# Shaping a nanobody against a Sinorhizobium ATPase

The nanobody covers a patch of helices and loops on a Sinorhizobium ATPase, where leucine, alanine and valine side chains lie among polar and charged neighbours. All structures and effects on binding described here are computed, not measured.

Target sequence: MKERFTYSTYIRCSPDLLWQALTAREVTRQYWAGTWQECDWSRGSPWRLVAPDGRTADSGEVLEADRPNKLVISWRDELHEELRQEGHSKVSYVLEEIGTSVKLTVIQESEVENSVAIAAMSKGWPHLFASVKSLLETGYPLEETRAWPVDL

Starting nanobody: EVQLVESGGGVVQPGRSLRLSCAASGFTFRLLSMHWVRQAPGKGLEWIGYIRPKGNKNYNPSLKSLVTISRDDSTNTLYLQMNSLRAEDTAIYYCAKSDRVPDDSDPIGSIDYWGKGTLVTVSS

Predicted structure:
Amino acid sequence: MKERFTYSTYIRCSPDLLWQALTAREVTRQYWAGTWQECDWSRGSPWRLVAPDGRTADSGEVLEADRPNKLVISWRDELHEELRQEGHSKVSYVLEEIGTSVKLTVIQESEVENSVAIAAMSKGWPHLFASVKSLLETGYPLEETRAWPVDL
Amino acid sequence: EVQLVESGGGVVQPGRSLRLSCAASGFTFRLLSMHWVRQAPGKGLEWIGYIRPKGNKNYNPSLKSLVTISRDDSTNTLYLQMNSLRAEDTAIYYCAKSDRVPDDSDPIGSIDYWGKGTLVTVSS
Repeated sequence: MKERFTYSTYIRCSPDLLWQALTAREVTRQYWAGTWQECDWSRGSPWRLVAPDGRTADSGEVLEADRPNKLVISWRDELHEELRQEGHSKVSYVLEEIGTSVKLTVIQESEVENSVAIAAMSKGWPHLFASVKSLLETGYPLEETRAWPVDL
Repeated sequence: EVQLVESGGGVVQPGRSLRLSCAASGFTFRLLSMHWVRQAPGKGLEWIGYIRPKGNKNYNPSLKSLVTISRDDSTNTLYLQMNSLRAEDTAIYYCAKSDRVPDDSDPIGSIDYWGKGTLVTVSS
């Protein structure tokens, strides 16, 4: 049985600016717990989410990159052994321009029934998207998403 | 490749105004904090201020009434307006960027890249 999480929000920005906010190394470092992404953003490119101390937090591969509309990557947690053993899930970002806003949808799918990784991310995605929305609309990301967890 | 290129420096008489520019490339300018920092001859670095996305600013309190920082996201350009210049404003003026949200208690600590600077000489 396939597990799936979907979450949508609306952000007052251009689609390309949102694409940059989701992919640019320096921008994601401001709101994504101090991490950055290492990736060429071409189909087949390796992707890594790098922790502030240099460890690989998550890894995968770009499956589709249709800038600024759709980005699909495979995604595996590399820091928690039980989550790592679930293997890669598929994360899709869909950006739909609606008037002066973009509807941003994340879809995370796994072949693992009762996936612990998806359950964890179902709590994380809304906070992360709220923080990127705050950055784009006010110039400040949410304070709660800026710092790497102390015990990780 | 990140580049920050300052311009607009030169010799200016006391009491006059001067606007410095910084052309930025190689990163998403409009979503990052930008700074001005100066160094007078024989002195240490003096942080002038920063400007965040959407124009939120913070200034060194000792310079707040003398300077204005602005940004033009359409041209990826940072500006420093200085008014009522004095001889003590003679310095190399540096453009800089942050890769984090600056901490107001240590704003220089967030800087990850510096331009080469532009010299301003205030002299009669």

Numbering is sequential along each chain, with no antibody scheme applied. Each step modifies the incumbent, the best design so far, and is judged against it.

## CDR2 and the target's backbone

Q: Binder Arg52 hydrogen-bonds to target Gln30 and the Gly139 backbone and rests against Tyr140, while binder Pro53 grazes target Leu135, Thr138 and Gly139. What do R52I and P53K do together?

A: The pair ranks far worse, with no reliable placement on the target. Isoleucine cannot make arginine's hydrogen bonds, but either substitution could be responsible.

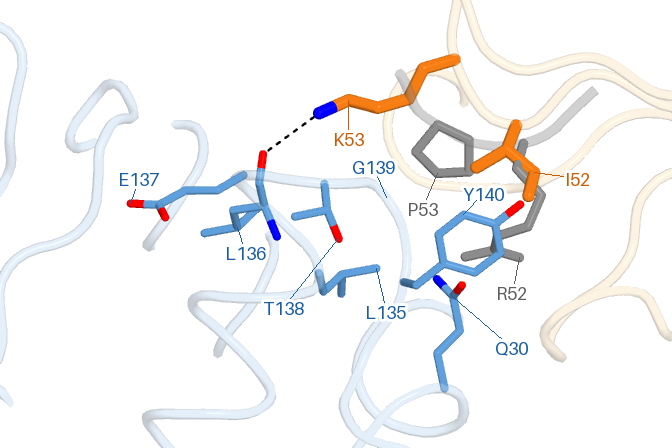
R52I and P53K near target Gln30, Gly139 and Tyr140, with old side chains gray, new ones orange and target residues blue. These views use one predicted model apiece and draw its polar contacts as dashes; the text counts only contacts that most of the models share.

## CDR1 and the helical face

Q: Binder Thr28 touches target Gln20 and Val27, hydrogen-bonding to the former. How does T28E fare?

A: It ranks far worse, and the modelled complex becomes uncertain. Glutamate may be too long for this spot, or its charge unwelcome.

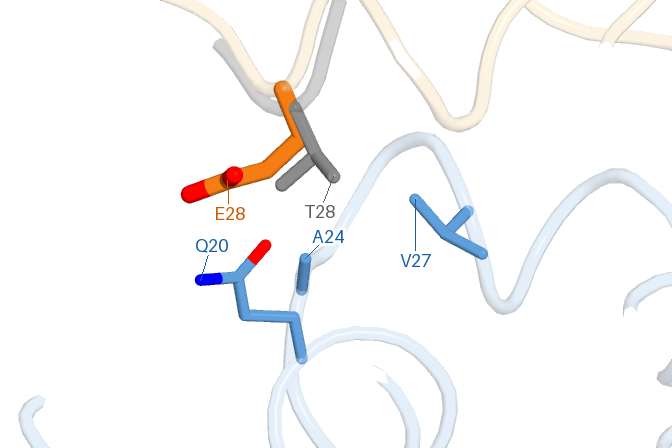
T28E beside target Gln20, Ala24 and Val27.

Q: Binder Leu31 nestles among target Leu17, Ala21, Val27 and Leu136, its backbone hydrogen-bonded to Gln30. Binder Leu32 meets target Glu26, Val27 and Gln30. What follows from L31R with L32V?

A: This step ranks far worse and yields no dependable pose. Putting a charge among hydrophobic residues is a plausible cause, although the shorter Val32 may contribute.

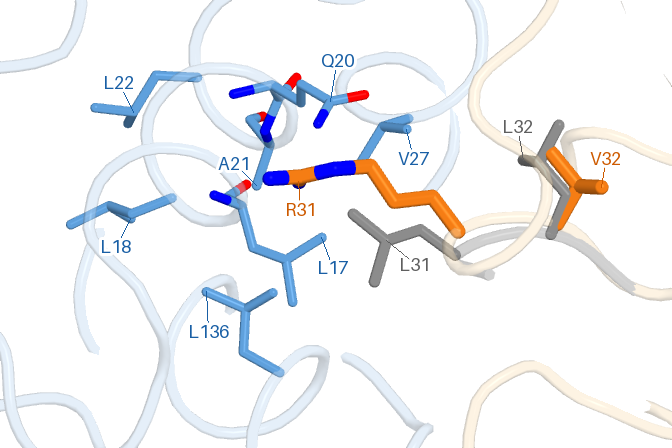
L31R and L32V overlaid on the earlier pose, near target Leu17, Ala21 and Val27.

Q: Binder Leu31 occupies that hydrophobic patch, and binder Asp99 forms a salt bridge with target Arg29. What about L31T with D99Q?

A: The variant ranks far worse, leaving its contacts uncertain. It shrinks one side chain and neutralizes another, and this step cannot separate the effects.

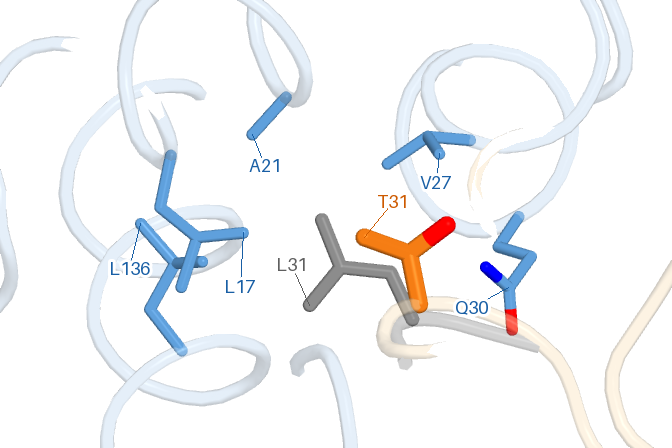
L31T overlaid on the earlier pose, near target Leu17, Val27 and Gln30.

Q: What does L31T do alone, at binder Leu31's contact with target Leu17, Ala21, Val27 and Leu136?

A: It too ranks far worse, without a trustworthy pose, so the drop does not require D99Q. Threonine is probably too short and polar for the patch.

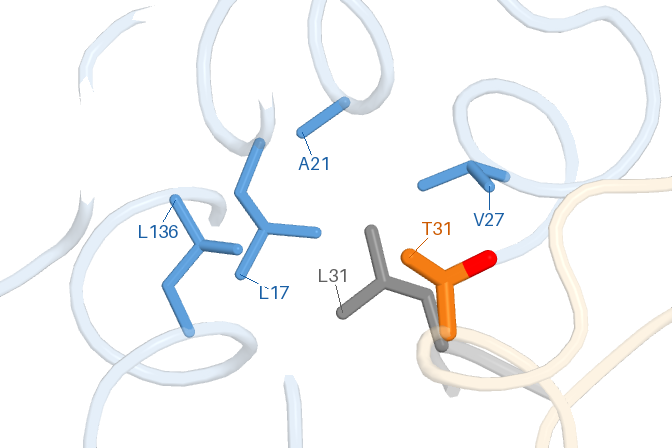
L31T overlaid on the earlier pose, among target Leu17, Ala21, Val27 and Leu136.

Q: Binder Arg30 lies against target Leu17. How does R30S compare?

A: It ranks better and becomes the incumbent. Ser30 only brushes Leu17, so the gain may come from removing a long, charged side chain beside a hydrophobic surface.

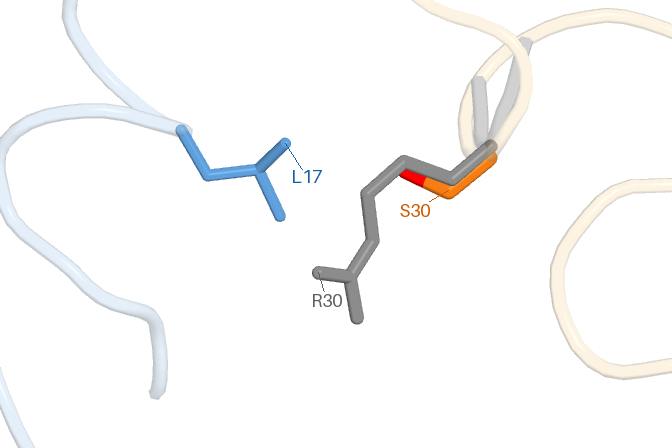
R30S beside target Leu17.

Q: Binder Thr28 still touches and hydrogen-bonds to target Gln20. What does T28S change?

A: The ranking is about the same, and the incumbent stays. Serine keeps the hydrogen bond, suggesting that threonine's methyl group is dispensable.

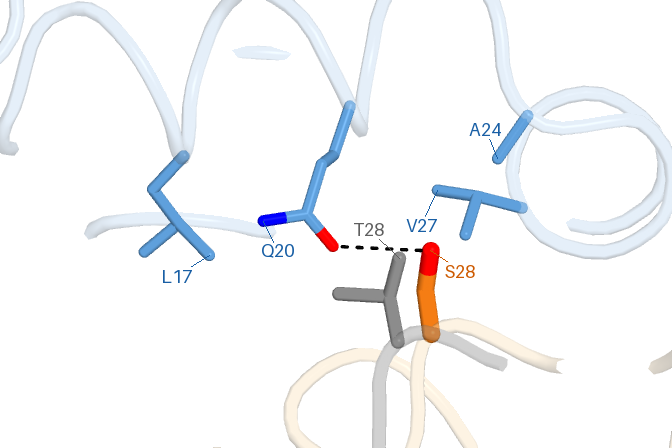
T28S near target Gln20, Ala24 and Val27.

## Around target Leu136 and Val27

Q: Binder Pro53 now sits against target Gly139. What is the effect of P53H?

A: It ranks roughly level and is not adopted. His53 touches target Leu136 and Gly139 and hydrogen-bonds to the Leu136 backbone. Binder Lys54 loses its own bond to that backbone, while binder Asn56 gains one to the target's Thr138 backbone. These exchanges may offset each other.

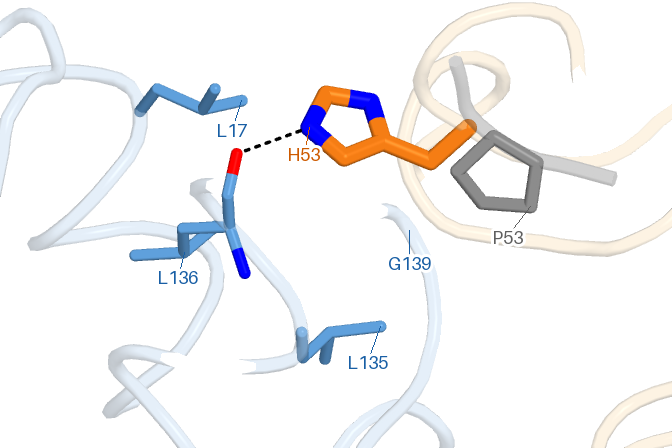
P53H near target Leu135, Leu136 and Gly139.

Q: Binder Leu32 leans on target Glu26 and Val27. Where does L32F land?

A: It ranks far worse. Phe32 keeps both contacts and reaches target Gln30, but target Glu26 loses its salt bridge with binder Lys97, gaining a hydrogen bond from binder Tyr113. The ring may disturb a valuable charge pair.

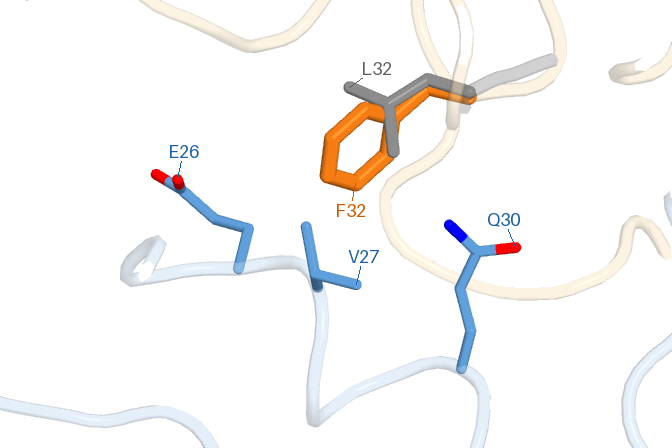
L32F beside target Glu26, Val27 and Gln30.

Q: Binder Leu31 contacts target Leu17, Ala21, Val27 and Leu136. How does L31F do?

A: The substitution ranks worse. Phe31 retains leucine's contacts and adds target Gln20, while binder Thr28 switches its hydrogen bonding from target Gln20 to Glu26 and binder Asn56 bonds to the target's Thr138 backbone. Binder Leu32 loses target Val27, and binder Lys97 loses its salt bridge. The ring's chemistry seems suitable, but its bulk probably displaces neighbours.

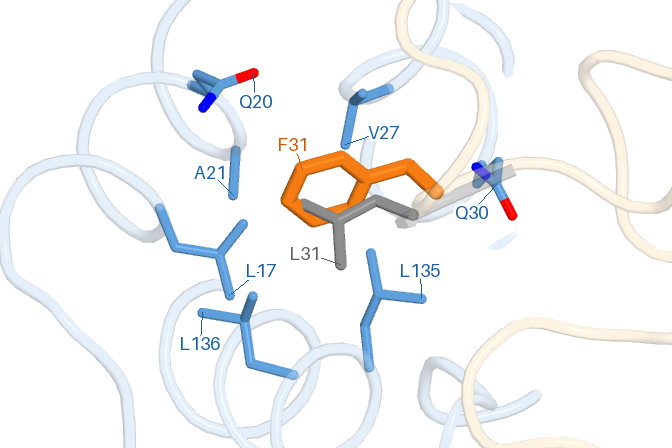
L31F among target Leu17, Gln20, Ala21, Val27 and Leu136.

## CDR3 and the charged patch

Q: Binder Asp99 touches target Glu26 and Arg29, forming a salt bridge with the latter. What comes of D99S?

A: It ranks better and joins R30S in the incumbent. Ser99 touches both residues without the salt bridge, and binder Lys54 loses its hydrogen bond to the target's Leu136 backbone. Relief of repulsion from Glu26 may outweigh these losses.

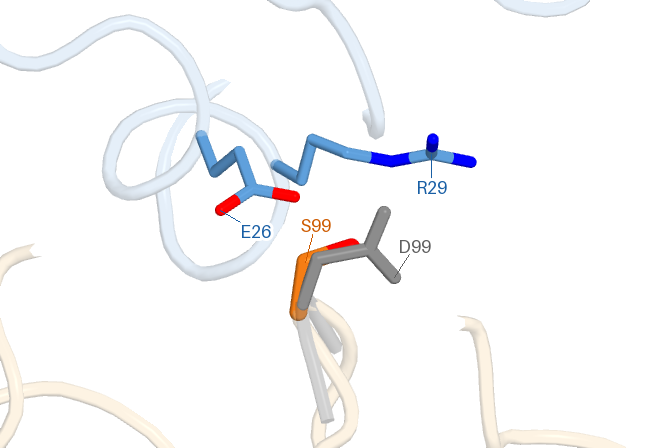
D99S beside target Glu26 and Arg29.

## Across CDR1 and CDR2

Q: Binder Leu31 covers the hydrophobic patch, while binder Arg52 engages target Gln30, Gly139 and Tyr140. How do L31H and R52Q fare together?

A: They rank far worse, and no credible pose emerges. Histidine is more polar than leucine, and glutamine lacks arginine's reach and charge; either could matter.

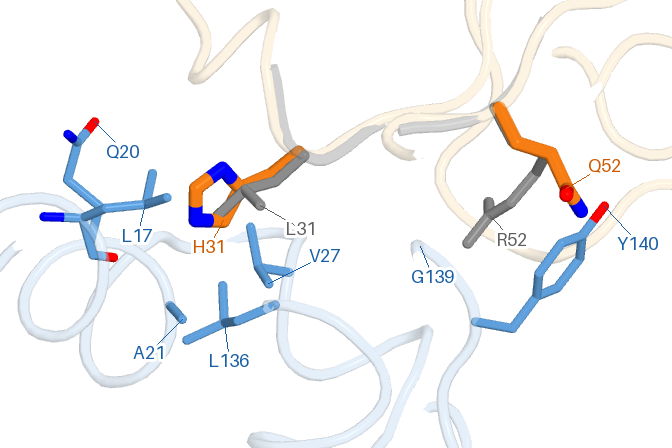
L31H and R52Q overlaid on the earlier pose, near target Leu17, Val27, Gly139 and Tyr140.

Q: Binder Lys54 runs along target Glu137, Thr138 and Gly139. What does K54R do?

A: The ranking hardly moves, so lysine stays. Arg54 touches Thr138 and Gly139 but leaves Glu137, while binder Asn56 gains a hydrogen bond to the target's Thr138 backbone. Either long, positive side chain seems acceptable.

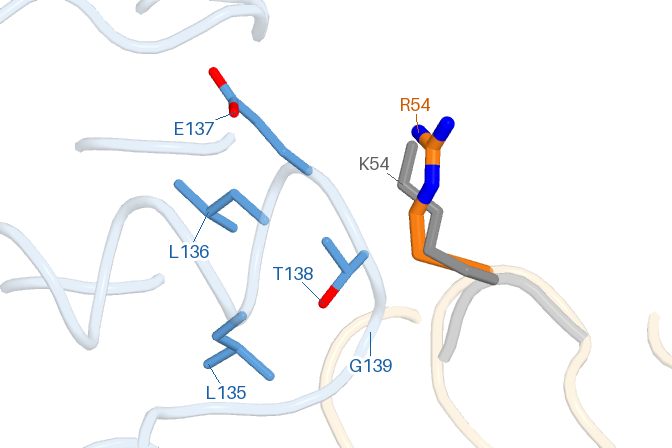
K54R near target Glu137, Thr138 and Gly139.

Q: Binder Thr28 now touches target Gln20 without a hydrogen bond, and binder Asn56 rests on target Tyr140. What happens with T28S and N56P?

A: The pair ranks better, and both are carried forward. Ser28 hydrogen-bonds to Gln20, and Pro56 lies against Tyr140. Binder Lys54 gains contact with target Leu136, while binder Ser99 leaves target Arg29. Proline may stiffen the loop or suit the aromatic ring, but T28S was neutral in a different incumbent, so the credit remains unassigned.

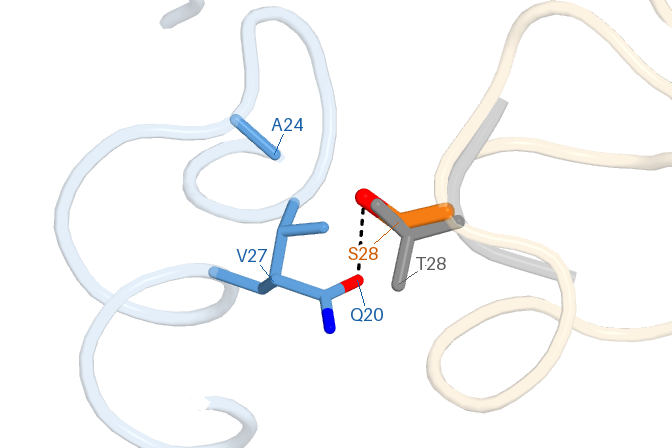
T28S beside target Gln20, Ala24 and Val27.

Q: Binder Leu31 now contacts target Leu17, Gln20, Ala21 and Val27, and binder Lys54 spans target Leu136 through Gly139. What about L31N with K54A?

A: This combination ranks far worse and cannot be placed reliably. Asparagine brings polarity to the hydrophobic patch, and alanine lacks lysine's reach; both are plausible costs.

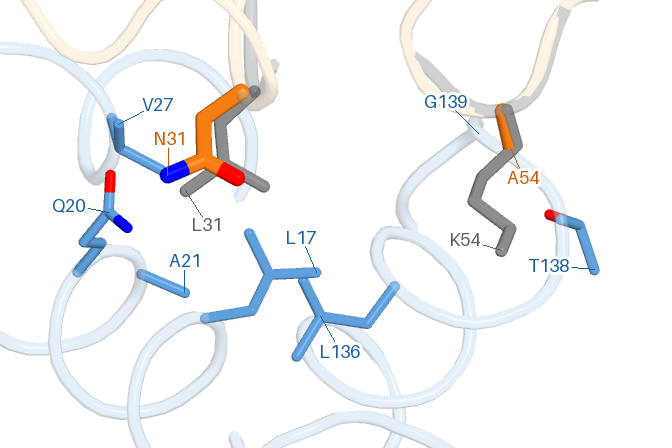
L31N and K54A overlaid on the earlier pose, near target Leu17, Val27, Leu136 and Thr138.

## The edges near target Tyr140 and Glu26

Q: Binder Tyr50 skims target Tyr140, and binder Asp112 sits near the similarly charged target Glu26. How do Y50D and D112Y compare with the incumbent?

A: Together they rank far worse. Asp50 makes no consistent target contact, Tyr112 grazes target Arg29, and binder Val101 trades target Tyr140 for Gln30. The contacts do not clearly explain so large a drop, though Tyr50 may help support the binding loops.

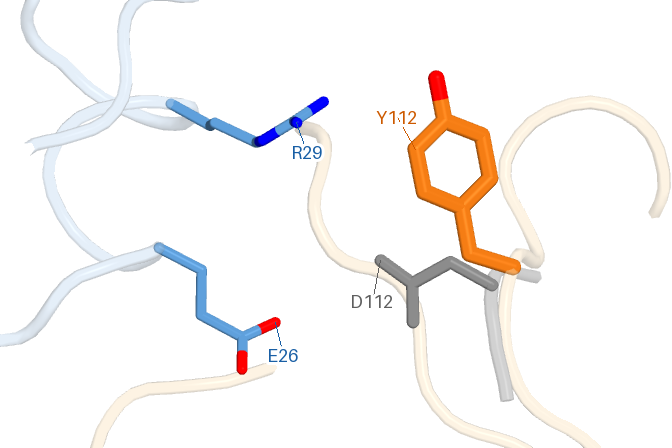
D112Y near target Glu26 and Arg29.

## The whole interface

The best design carries T28S, R30S, N56P and D99S. It ranks far better than the start, and its interface is predicted with confidence.

Final nanobody: EVQLVESGGGVVQPGRSLRLSCAASGFSFSLLSMHWVRQAPGKGLEWIGYIRPKGPKNYNPSLKSLVTISRDDSTNTLYLQMNSLRAEDTAIYYCAKSSRVPDDSDPIGSIDYWGKGTLVTVSS

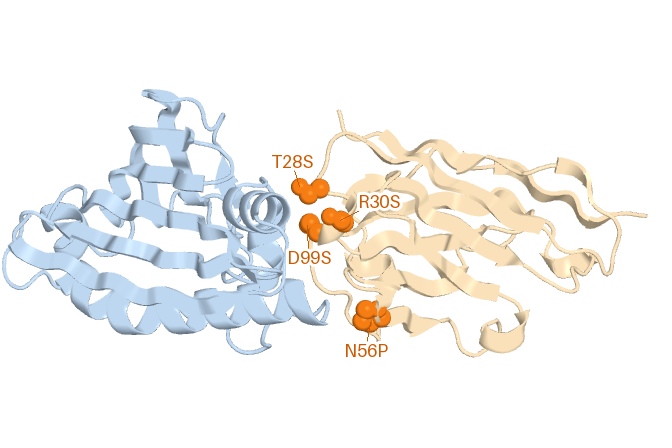
The final complex, with the target pale blue, the binder pale orange and side chains that differ from the start as orange spheres.

The predictions favor leucine at binder position 31, against target Leu17, Ala21 and Val27. Phenylalanine ranks worse there, and every variant with a polar or charged replacement ranks far worse, although only threonine is tested alone. They also favor leucine over phenylalanine at 32, a small hydroxyl side chain at 28 facing target Gln20, and serine over the original charged residues at 30 and 99.

In CDR2, the favored design keeps Arg52 for hydrogen bonds to target Gln30 and the Gly139 backbone, though no step isolates its contribution. A long, positive side chain at binder position 54 follows the target around Thr138, and proline is compatible with position 56, against target Tyr140. In CDR3, binder Lys97 pairs with target Glu26, and binder Val101 meets target Tyr140, Pro141 and Arg146.

The predictions discourage glutamate at binder position 28, Y50D combined with D112Y, and added bulk at 31 or 32, where extra contacts come with the loss of the salt bridge to target Glu26.